The target was an ATP-binding protein from Bacteroidota, possibly a single domain of it: MPNKMSLQFGASTENLPIIRHFVQTHLRPIVADSLKVNQITVAIEELCANSILHANKEDPEKELRLELRLQGHTLHIYLYDPAPPYDLHAYPQEPRLLRADTNRPGGFGIYLIRRLIDRIDIRRRKGGSSVYHLVKELAP

The starting antibody Fv, numbered sequentially along each chain, was: VH: EVQLVQSGAEVKKPGSSVKVSCKASGYTFTDYMINWVRQAPGQGLEWMGEIDPNDGETFYAQKFQGRVTITADKSTSTAYMELSSLRSEDTAVYYCARESYRGTIYYGFDYWGQGTTVTVSS VL: DIQMTQSPSSLSASVGDRVTITCRISENIGGNLAWYQQKPGKAPKLLIYAASNLADGVPSRFSGSGSGTDFTLTISSLQPEDFATYYCQHDDDKSTTFGQGTKLEIK

In silico complex, binder last:
Amino acid sequence: MPNKMSLQFGASTENLPIIRHFVQTHLRPIVADSLKVNQITVAIEELCANSILHANKEDPEKELRLELRLQGHTLHIYLYDPAPPYDLHAYPQEPRLLRADTNRPGGFGIYLIRRLIDRIDIRRRKGGSSVYHLVKELAP
Amino acid sequence: EVQLVQSGAEVKKPGSSVKVSCKASGYTFTDYMINWVRQAPGQGLEWMGEIDPNDGETFYAQKFQGRVTITADKSTSTAYMELSSLRSEDTAVYYCARESYRGTIYYGFDYWGQGTTVTVSS
Amino acid sequence: DIQMTQSPSSLSASVGDRVTITCRISENIGGNLAWYQQKPGKAPKLLIYAASNLADGVPSRFSGSGSGTDFTLTISSLQPEDFATYYCQHDDDKSTTFGQGTKLEIK
């Protein structure tokens, strides 16, 4: 059972600084490259912000859970979201969408995450909830 | 290689319970949901429920609500399905299957166990 | 309740034939549909996912099409190893439903 760290929070953007601190605090001891810590933190913060804003409509009664797990040199990141996945179908791998949407707040988060993270998978669970699973290889 | 290996055949009396195991290997167990599907002799496939092994969350088909319990043990990479109050119509082959989504694309049940025959007879 | 009806329920065909199996669904489900092959005594095997995508290791003679309520599995040139029962499957946020199956026989 490798390192497992978890944070539960309401769907409020007031929690983004707490999320950032949680991620940085737990990554710094295990990720030597500070640029990589920064990249992973940005990806996680963008994912959480889009879930808070778009999937859960900033309803603080909606509870999310962020989990970090290290298995060997592989970092696993899970966001448990009480809502169905927000609009990820609209922007799968379209560089021109990134250019068209660069002025929208949070509107191209999946493309940013895909550039900073090695894999993103989404489990759509019965009952309407979802789990975002990000994978980052930490070895050179 | 991805494998799901199930426990052996069982013969049960009406009113008893059966617990079938499904041991996963060749992938990270907590990354994929596990589903249970049964098939009565000469019949089609019938979905029973799902589990997310990462947090143990389950969702059961309404037909089986109250009789089925699906669990997962992360330390052994094993899922379990228990069916209680068995009747003769529960005689079937029981399958576990791994469910996959990639991004938002539904990949279906990409790997299946070999099946476990459960026979319910007096 | 979503109803899924496969047609035909059984089919006889010769090696080399083009075979078409349909799956009709009582509600518009978009493209979230899979096809499985099951040989006697064996577990089902995934053939097609998301209506039209070929699963890994599946021969290119298999193809899927359709959206909404009408979906089709096609085998362009039937081979002896293709004798099996074929199932369509729909998945949504409340249930997973299989069609009743189509048994494909030689001759």
């Amino acid at each position: 059972m490798p390192n497992k760290m978890s944070l539960q929070f309401g769907a409020s953007t007031e929690n983004l600084p707490i999320i950032r601190h949680f991620v940085q605090t737990h990554l710094r001891p295990i990720v030597a490259d500070s640029l990589k810590v920064n990249q992973i933190t940005v990806a996680i913060e963008e994912l959480c912000a889009n879930s808070i804003l778009h999937a859960n409509k900033e309803d603080p009664e909606k509870e999310l859970r962020l989990e970090l797990r290290l298995q060997g040199h592989t970092l696993h990141i899970y966001l448990y979201d009480p809502a169905p996945p927000y609009d990820l179908h609209a922007y799968p791998q379209e560089p021109r969408l990134l250019r068209a949407d660069t002025n929208r707040p949070g509107g191209f988060g999946i493309y940013l995450i895909r550039r900073l993270i090695d894999r993103i998978d989404i489990r759509r669970r019965k009952g309407g909830s979802s789990v975002y699973h990000l994978v980052k290889e930490l070895a050179p | 290689e991805v494998q799901l290996v199930q426990s052996g055949a069982e013969v049960k009396k009406p009113g008893s319970s059966v617990k079938v195991s499904c041991k996963a290997s060749g992938y990270t167990f907590t990354d994929y949901m596990i589903n249970w599907v049964r098939q009565a002799p000469g019949q089609g496939l019938e979905w029973m429920g799902e589990i997310d092994p990462n947090d143990g969350e389950t969702f059961y088909a309404q037909k089986f609500q109250g009789r089925v319990t699906i669990t997962a043990d992360k330390s052994t990479s094993t899922a379990y399905m228990e069916l209680s109050s068995l009747r003769s119509e529960d005689t079937a082959v029981y399958y576990c299957a791994r469910e996959s989504y990639r991004g938002t694309i539904y990949y279906g049940f990409d790997y299946w166990g070999q099946g476990t025959t459960v026979t319910v007879s007096s | 309740d979503i109803q899924m009806t496969q047609s035909p329920s059984s089919l006889s065909a010769s090696v080399g034939d083009r075979v078409t199996i349909t799956c009709r669904i009582s509600e518009n489900i978009g493209g979230n549909l899979a096809w499985y092959q099951q040989k006697p005594g064996k577990a089902p095997k995934l053939l097609i996912y998301a209506a039209s995508n070929l699963a890994d290791g599946v021969p290119s003679r298999f193809s899927g099409s359709g959206s909404g309520t009408d979906f089709t599995l096609t085998i362009s040139s039937l081979q002896p190893e293709d004798f099996a029962t074929y199932y369509c499957q729909h998945d949504d946020d409340k249930s997973t439903t299989f069609g009743q199956g189509t048994k494909l026989e030689i001759k």

All structures and binding changes described here were predicted by computer, and none was measured in the lab.

## Trial 1: Heavy 101 and light 92

The binder was modified through heavy Tyr101→Trp/light Asp92→Glu, and its predicted affinity rose. In CDR-H3, heavy Tyr101 had rested against target Ile122 and Arg124, whereas the tryptophan lay against Arg123 and Arg124. A broad indole ring suits the long, flat side chain of arginine, which may have helped. In CDR-L3, the backbone hydrogen bond from light 92 moved from target Lys126 to Arg124.

Nearby, heavy Arg102 gained a salt bridge to target Asp121, though it also approached the like-charged Arg119. Light Thr96 gained a hydrogen bond to target Lys126, and heavy Thr104 lost its packing on His89. Both mutations were kept in the parent, the best design so far and the basis for the next trial.

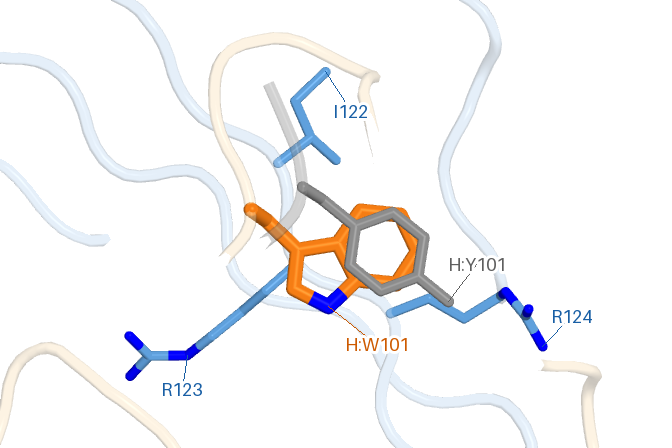
Heavy Tyr101→Trp beside target Ile122, Arg123 and Arg124, with the old side chain gray, the new one orange and target residues blue. Only one of the repeated predictions is pictured each time, with dashes for its possible hydrogen bonds; only those that persist from model to model count as bonds in the text.

## Trial 2: Heavy 54 and 104

Once heavy Asn54→Lys/Thr104→Ile was in the sequence, predicted affinity was far lower. Heavy Asn54, in CDR-H2, had hydrogen-bonded to target Tyr80, while heavy Thr104 only grazed Ile122. The variant could not be placed reliably on the target, so its contacts were unknown. A lysine near target Arg65 and Arg69 might have been repelled, but either mutation could have been responsible. Both were dropped.

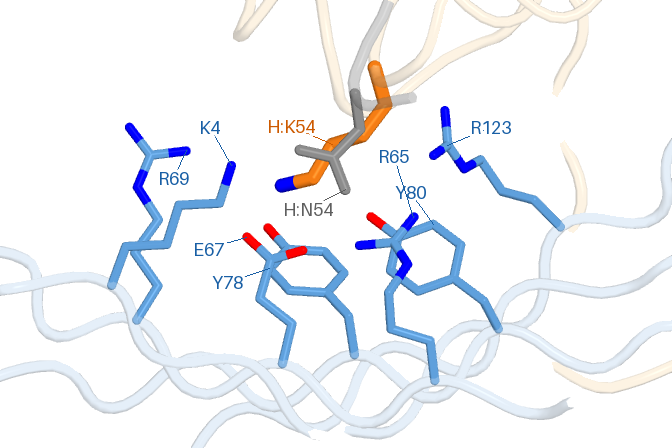
Heavy Asn54→Lys with target residues including Arg65, Glu67, Arg69 and Tyr80.

## Trial 3: Heavy 50 and 103

The predicted effect of heavy Glu50→Gln/Gly103→Leu was that binding got neither stronger nor weaker. Glutamine at heavy 50 gave up a salt bridge to target Lys126 but still packed against it and hydrogen-bonded to its backbone, suggesting that the charge was dispensable.

Heavy Gly103 had made main-chain hydrogen bonds to target Ile120, Asp121 and Ile122, much as a strand does when it joins a sheet. Leucine kept only the link to Ile122 but added packing on Ile110. Heavy Thr104 settled against target Ile122, while light Asp91 lost its bonds to Arg124. Gains and losses may have cancelled, and the parent was retained.

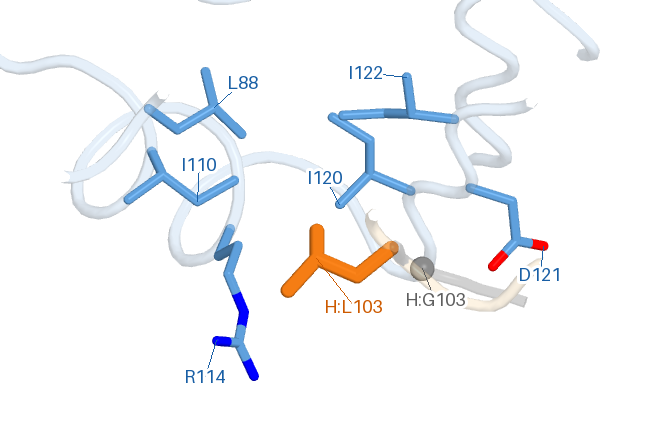
Heavy Gly103→Leu with target residues including Ile110, Ile120, Asp121 and Ile122.

## Trial 4: Heavy 54 and light 91

Computed affinity following heavy Asn54→Gln/light Asp91→Glu turned out much lower. In the parent, heavy Asn54 bonded to target Tyr80, and light Asp91 formed salt bridges with Arg124 and Lys126. Each mutation preserved the chemical group and merely lengthened the side chain, yet no dependable binding mode emerged. This trial alone could not show which extension was at fault, and the variant was set aside.

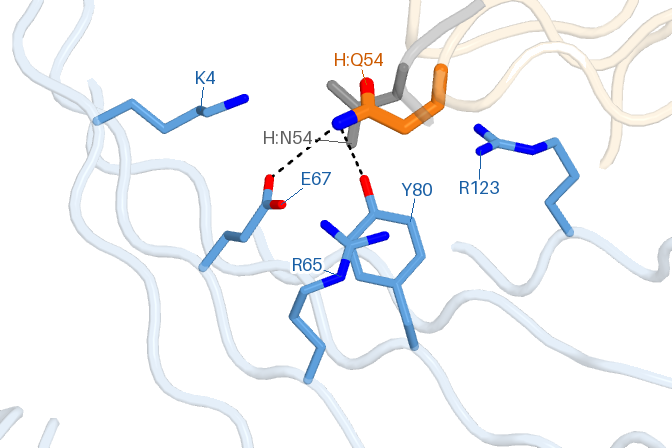
Heavy Asn54→Gln with target Lys4, Arg65, Glu67, Tyr80 and Arg123.

## Trial 5: Heavy 50 and 54, light 95

The binder was altered through heavy Glu50→Gln/heavy Asn54→Gln/light Ser95→Ala, and its modelled affinity rose. Heavy Gln54 traded the hydrogen bond to target Tyr80 for packing on both Tyr78 and Tyr80, plausibly making better use of this aromatic patch. Heavy Gln50 again held target Lys126 without a salt bridge, and light 95 only brushed that lysine before and after.

Heavy Arg102 no longer sat close to target Arg119, although hydrogen bonds from heavy Thr30 to Arg69 and from light Asp91 to Arg124 were lost. All three mutations entered the parent, with no way to divide the credit. Since heavy Gln54 was acceptable here, suspicion for trial 4 shifted to light Glu91.

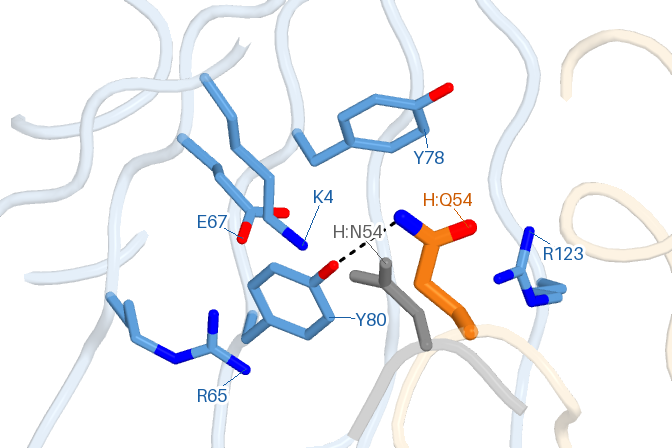
Heavy Asn54→Gln with target residues including Tyr78 and Tyr80.

## Trial 6: Heavy 59 and light 96

With heavy Phe59→Gln/light Thr96→Arg in the sequence, expected affinity was far lower. Both positions had contacted target Lys126: heavy Phe59 packed on it and on Gly127, and light Thr96 hydrogen-bonded to it. The variant's position on the target was uncertain. Removing an aromatic wall while bringing a positive charge beside the lysine could have spoiled its pocket. Neither mutation was kept.

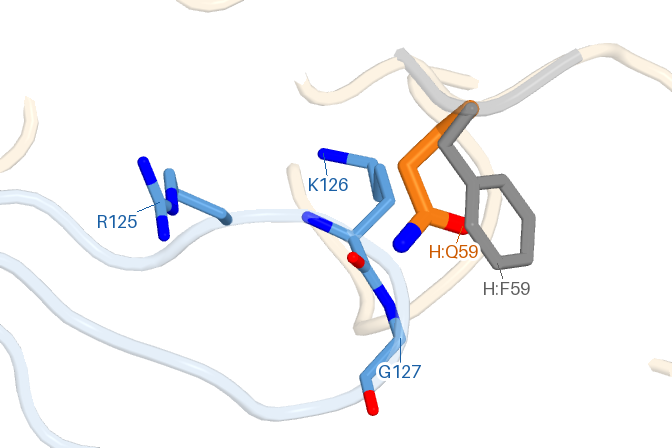
Heavy Phe59→Gln, laid onto the parent's pose, with target Arg125, Lys126 and Gly127.

## Trial 7: Heavy 59, light 93 and 96

The predicted effect of heavy Phe59→Val/light Asp93→Thr/light Thr96→Leu was that binding got weaker. The smaller heavy Val59 still packed on target Lys126 but no longer reached Gly127. Light Thr93 lost the main-chain hydrogen bond that aspartate had made with target Gly127, and light Leu96 replaced a hydrogen bond to Lys126 with nonpolar contact. Light Glu92 did gain a backbone bond to that lysine, but the overall hold on the target loop appeared looser. The parent stayed.

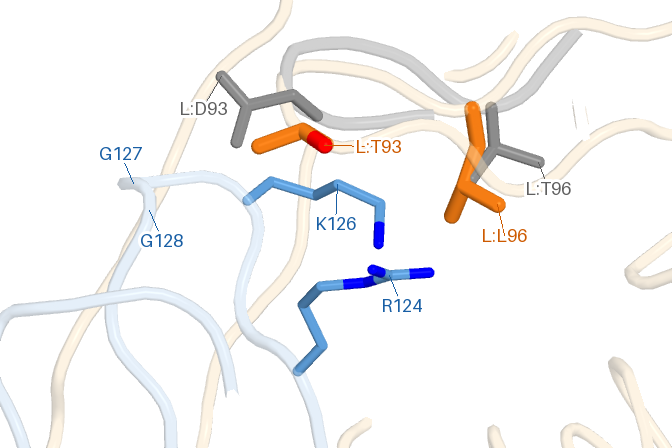
Light Asp93→Thr/Thr96→Leu with target Arg124, Lys126, Gly127 and Gly128.

## Trial 8: Heavy 102 and light 95

Predicted affinity after heavy Arg102→Tyr/light Ala95→Glu turned out far lower. Old and new side chains alike made only marginal contact, heavy 102 with target Asp121 and light 95 with Lys126. Elsewhere, heavy Asp31 lost its hydrogen bond to target Tyr78 and heavy Trp101 lost its packing on Ile122, while light Glu92 gained a backbone bond to Lys126. These shifts did not readily explain so large a drop. The variant was discarded.

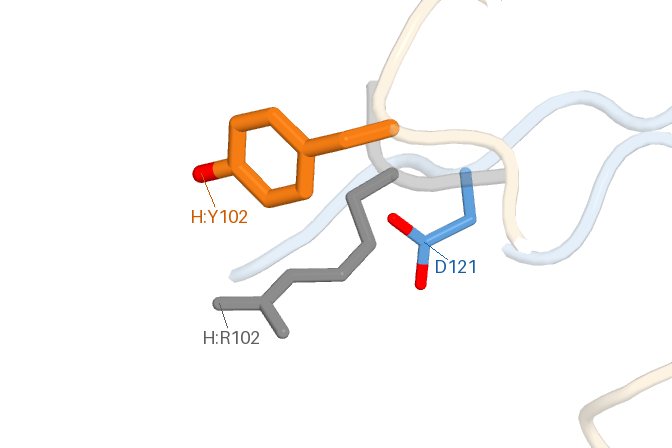
Heavy Arg102→Tyr beside target Asp121.

## Trial 9: Heavy 52 and 103

The binder was changed through heavy Asp52→Met/Gly103→Asn, and its computed affinity fell sharply. Heavy Asp52 had formed salt bridges with target Arg123 and Arg125, which the uncharged methionine could not do. Heavy Gly103 had bonded to the target strand from Ile120 to Ile122. No trustworthy complex was obtained. Because position 103 had accepted leucine in trial 3, the missing aspartate was the likelier cause, though it was not tested alone. The parent was unchanged.

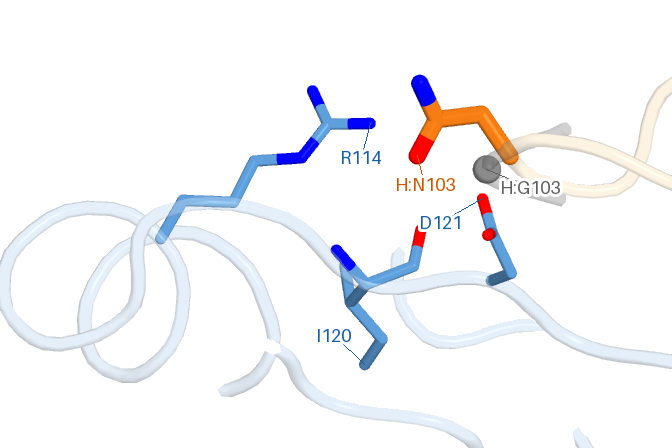
Heavy Gly103→Asn with target Arg114, Ile120 and Asp121.

## Trial 10: Heavy 55, 59 and 102

Once heavy Asp55→Glu/Phe59→Arg/Arg102→Met was introduced, modelled affinity was much lower. Heavy Asp55 had packed on target Tyr80 and paired with Arg125, heavy Phe59 had covered Lys126 and Gly127, and heavy Arg102 had skimmed Asp121. The variant had no well-defined placement. An arginine facing the basic Lys126 loop was a plausible liability, but the other changes could also have contributed. None was carried forward.

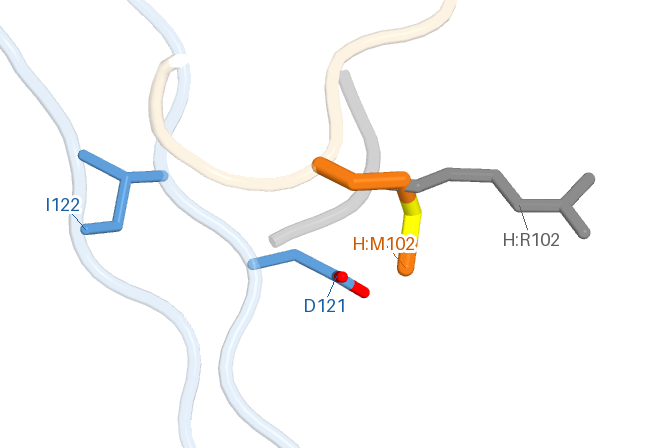
Heavy Arg102→Met, laid onto the parent's pose, with target Asp121 and Ile122.

## Trial 11: Heavy 102 and light 91

The expected effect of heavy Arg102→His/light Asp91→Glu was that binding got far weaker. The parent's light Asp91 formed a salt bridge with target Lys126, while heavy Arg102 had little direct contact. As in trial 4, a design carrying light Glu91 could not be positioned with confidence, hinting that the longer acid fitted poorly. However, every replacement of heavy Arg102 had also accompanied a large predicted loss, so the cause remained ambiguous. Both mutations were rejected.

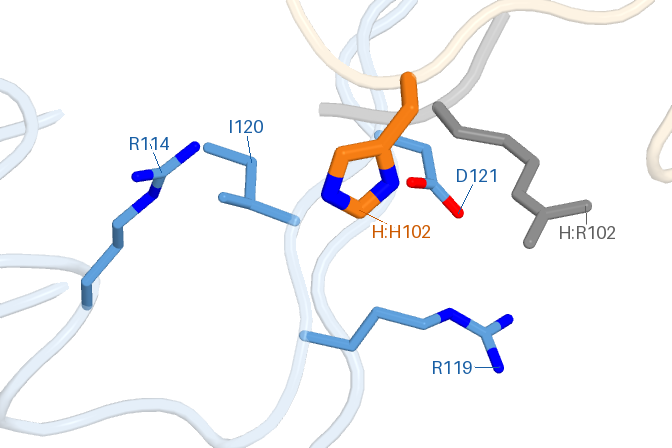
Heavy Arg102→His, laid onto the parent's pose, with target Arg114, Arg119, Ile120 and Asp121.

## Trial 12: Heavy 54 and 104

Expected affinity following heavy Gln54→Tyr/Thr104→Gln turned out higher. Heavy Gln54 had lain on target Tyr78 and Tyr80. Tyrosine instead packed against Glu67, Tyr78 and Val131 and hydrogen-bonded to Glu67, a good match between a polar-tipped ring and a partly nonpolar, partly charged surface.

Heavy Thr104 had packed on target Leu88 and bonded to His89. The longer glutamine hydrogen-bonded to the backbone of Tyr86 and Leu88 and packed on both Leu88 and Ile122. Either mutation could have driven the gain, and both joined the parent.

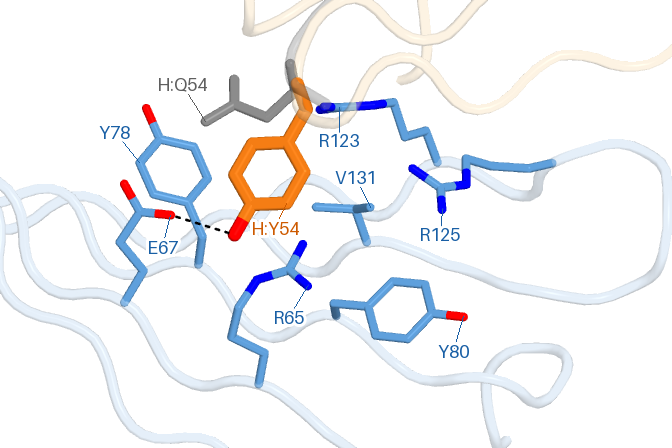
Heavy Gln54→Tyr with target residues including Glu67, Tyr78, Tyr80 and Val131.

## Trial 13: Heavy 54 and 103, light 93

The binder was modified through heavy Tyr54→Glu/heavy Gly103→Glu/light Asp93→Glu, and its predicted affinity fell. Heavy Glu54 found a salt bridge to target Arg69 and bonded to Tyr80, but it lost the ring's packing on Tyr78 and Val131 and placed a negative charge near Glu67. Heavy Glu103 paired with target Arg114 but lost the main-chain bond to Ile120.

Light Glu93 kept its backbone bond to target Gly127 and touched Gly128, while its salt bridge to Arg124 passed to light Asp91. The new ion pairs apparently did not repay the losses, and the parent was retained.

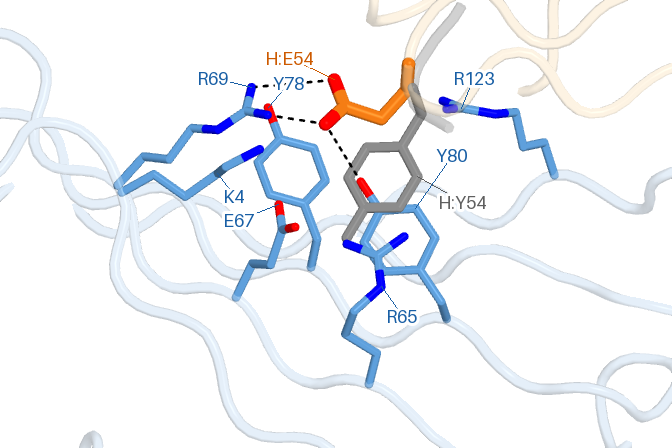
Heavy Tyr54→Glu with target residues including Glu67, Arg69, Tyr78 and Tyr80.

## Trial 14: Heavy 30 and light 91

Once heavy Thr30→Val/light Asp91→Asn was in place, computed affinity was essentially unchanged. Heavy 30, in CDR-H1, bonded to target Arg123 through its backbone, which valine did equally well. Light Asn91 replaced the salt bridge to target Lys126 with a hydrogen bond. Set beside the glutamate variants, this suggested that length mattered more than charge at light 91. The variant did not replace the parent.

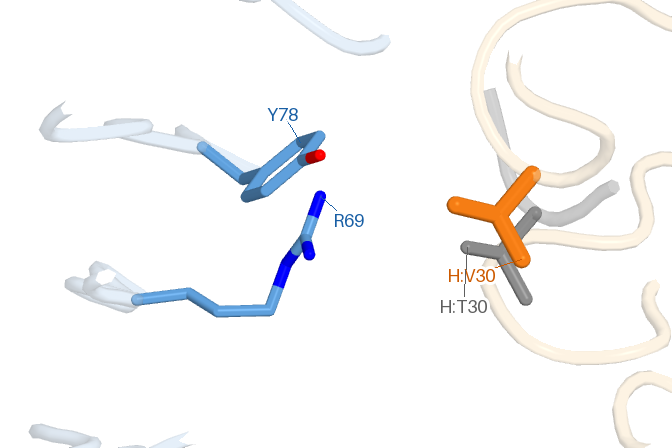
Heavy Thr30→Val with target Arg69 and Tyr78.

## Trial 15: Heavy 54 and 55, light 92

The predicted effect of heavy Tyr54→Phe/heavy Asp55→Arg/light Glu92→Asp was that binding got much weaker. Heavy Phe54 still packed broadly, including on target Tyr78 and Tyr80, but lacked the hydroxyl that had bonded to Glu67. Heavy Asp55 had formed salt bridges with target Arg65 and Arg125, and arginine put a like charge beside both. Light 92 kept its backbone bond to target Lys126.

Light Asp91 gained bonds to target Arg124, but heavy Thr30, Met33 and Gln50 lost contacts along the stretch from Arg123 to Lys126. The charge reversal was the most plausible cause, although it was not isolated. All three mutations were dropped.

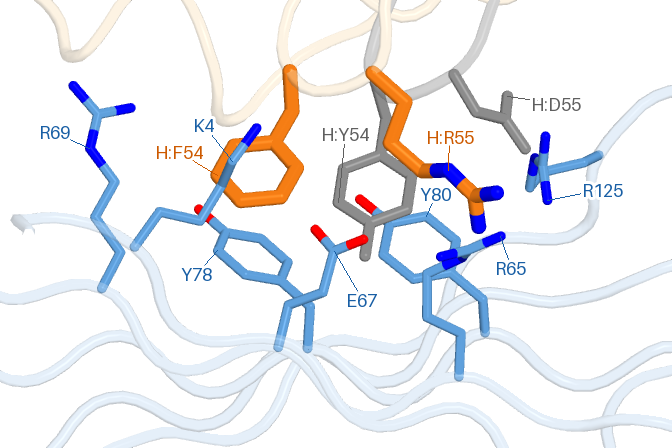
Heavy Tyr54→Phe/Asp55→Arg with target residues including Arg65, Glu67, Tyr78, Tyr80 and Arg125.

## Trial 16: Heavy 31 and 55

Modelled affinity following heavy Asp31→Arg/Asp55→Pro turned out far lower. Heavy Asp31 had hydrogen-bonded to target Tyr78, packed on Tyr78 and His133, and bonded through its backbone to Arg123. Heavy Asp55 had paired with target Arg65 and Arg125. The variant's binding mode was unresolved, but removing two acids and adding an arginine probably suited this basic surface poorly, and proline may have distorted CDR-H2. The parent was kept.

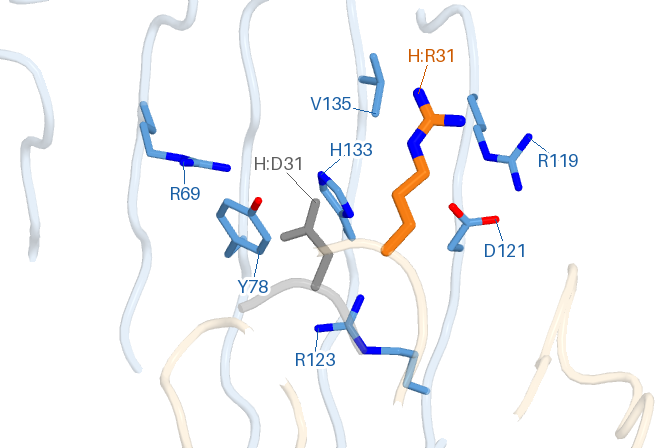
Heavy Asp31→Arg with target residues including Arg69, Tyr78, Arg123 and His133.

## What the predictions favored

The best design came from trial 12 and carried heavy Glu50→Gln/Asn54→Tyr/Tyr101→Trp/Thr104→Gln and light Asp92→Glu/Ser95→Ala. It had a confidently modelled interface and was predicted to bind far better than the starting antibody.

Its sequence was: VH: EVQLVQSGAEVKKPGSSVKVSCKASGYTFTDYMINWVRQAPGQGLEWMGQIDPYDGETFYAQKFQGRVTITADKSTSTAYMELSSLRSEDTAVYYCARESWRGQIYYGFDYWGQGTTVTVSS VL: DIQMTQSPSSLSASVGDRVTITCRISENIGGNLAWYQQKPGKAPKLLIYAASNLADGVPSRFSGSGSGTDFTLTISSLQPEDFATYYCQHDEDKATTFGQGTKLEIK

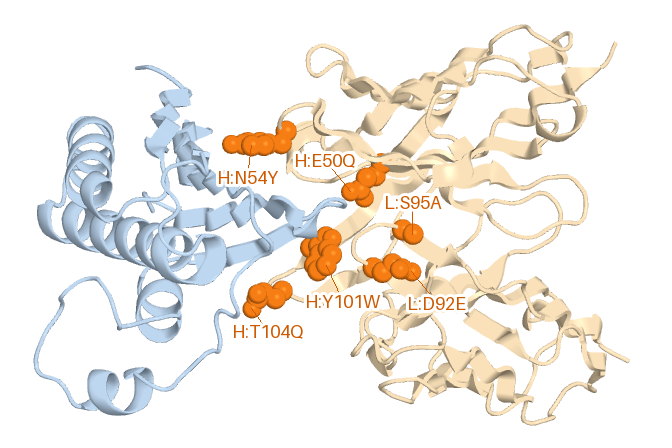
The final complex, with the target pale blue, the binder pale orange and side chains that differ from the start shown as orange spheres.

The interface centered on the target's basic run from Arg123 to Lys126. The predictions favored acids at heavy 52, 55 and 57 around target Arg123, Arg125 and Arg65, and at light 93 beside Arg124, with heavy Asp31 against Tyr78 and His133. Target Lys126 was best enclosed by the aromatic heavy Trp47 and Phe59 and the polar heavy Gln50, light Asp91 and light Thr96. Neutral amides were tolerated at heavy 50 and light 91, so not every salt bridge was needed.

The predicted gains came with larger side chains that added packing: tryptophan at heavy 101 over target Ile122 to Arg124, tyrosine at heavy 54 between Glu67, Tyr78 and Val131, and glutamine at heavy 104 reaching the backbone of Tyr86 and Leu88. Glycine at heavy 103 preserved the fullest main-chain bonding to the target strand, though leucine was tolerated.

The predictions argued against new positive charges facing the target's arginines and Lys126, removing the acids at heavy 31, 52 or 55, lengthening light Asp91, and replacing heavy Phe59 or Arg102. Because mutations were always tried in combination, each of these preferences remained an inference.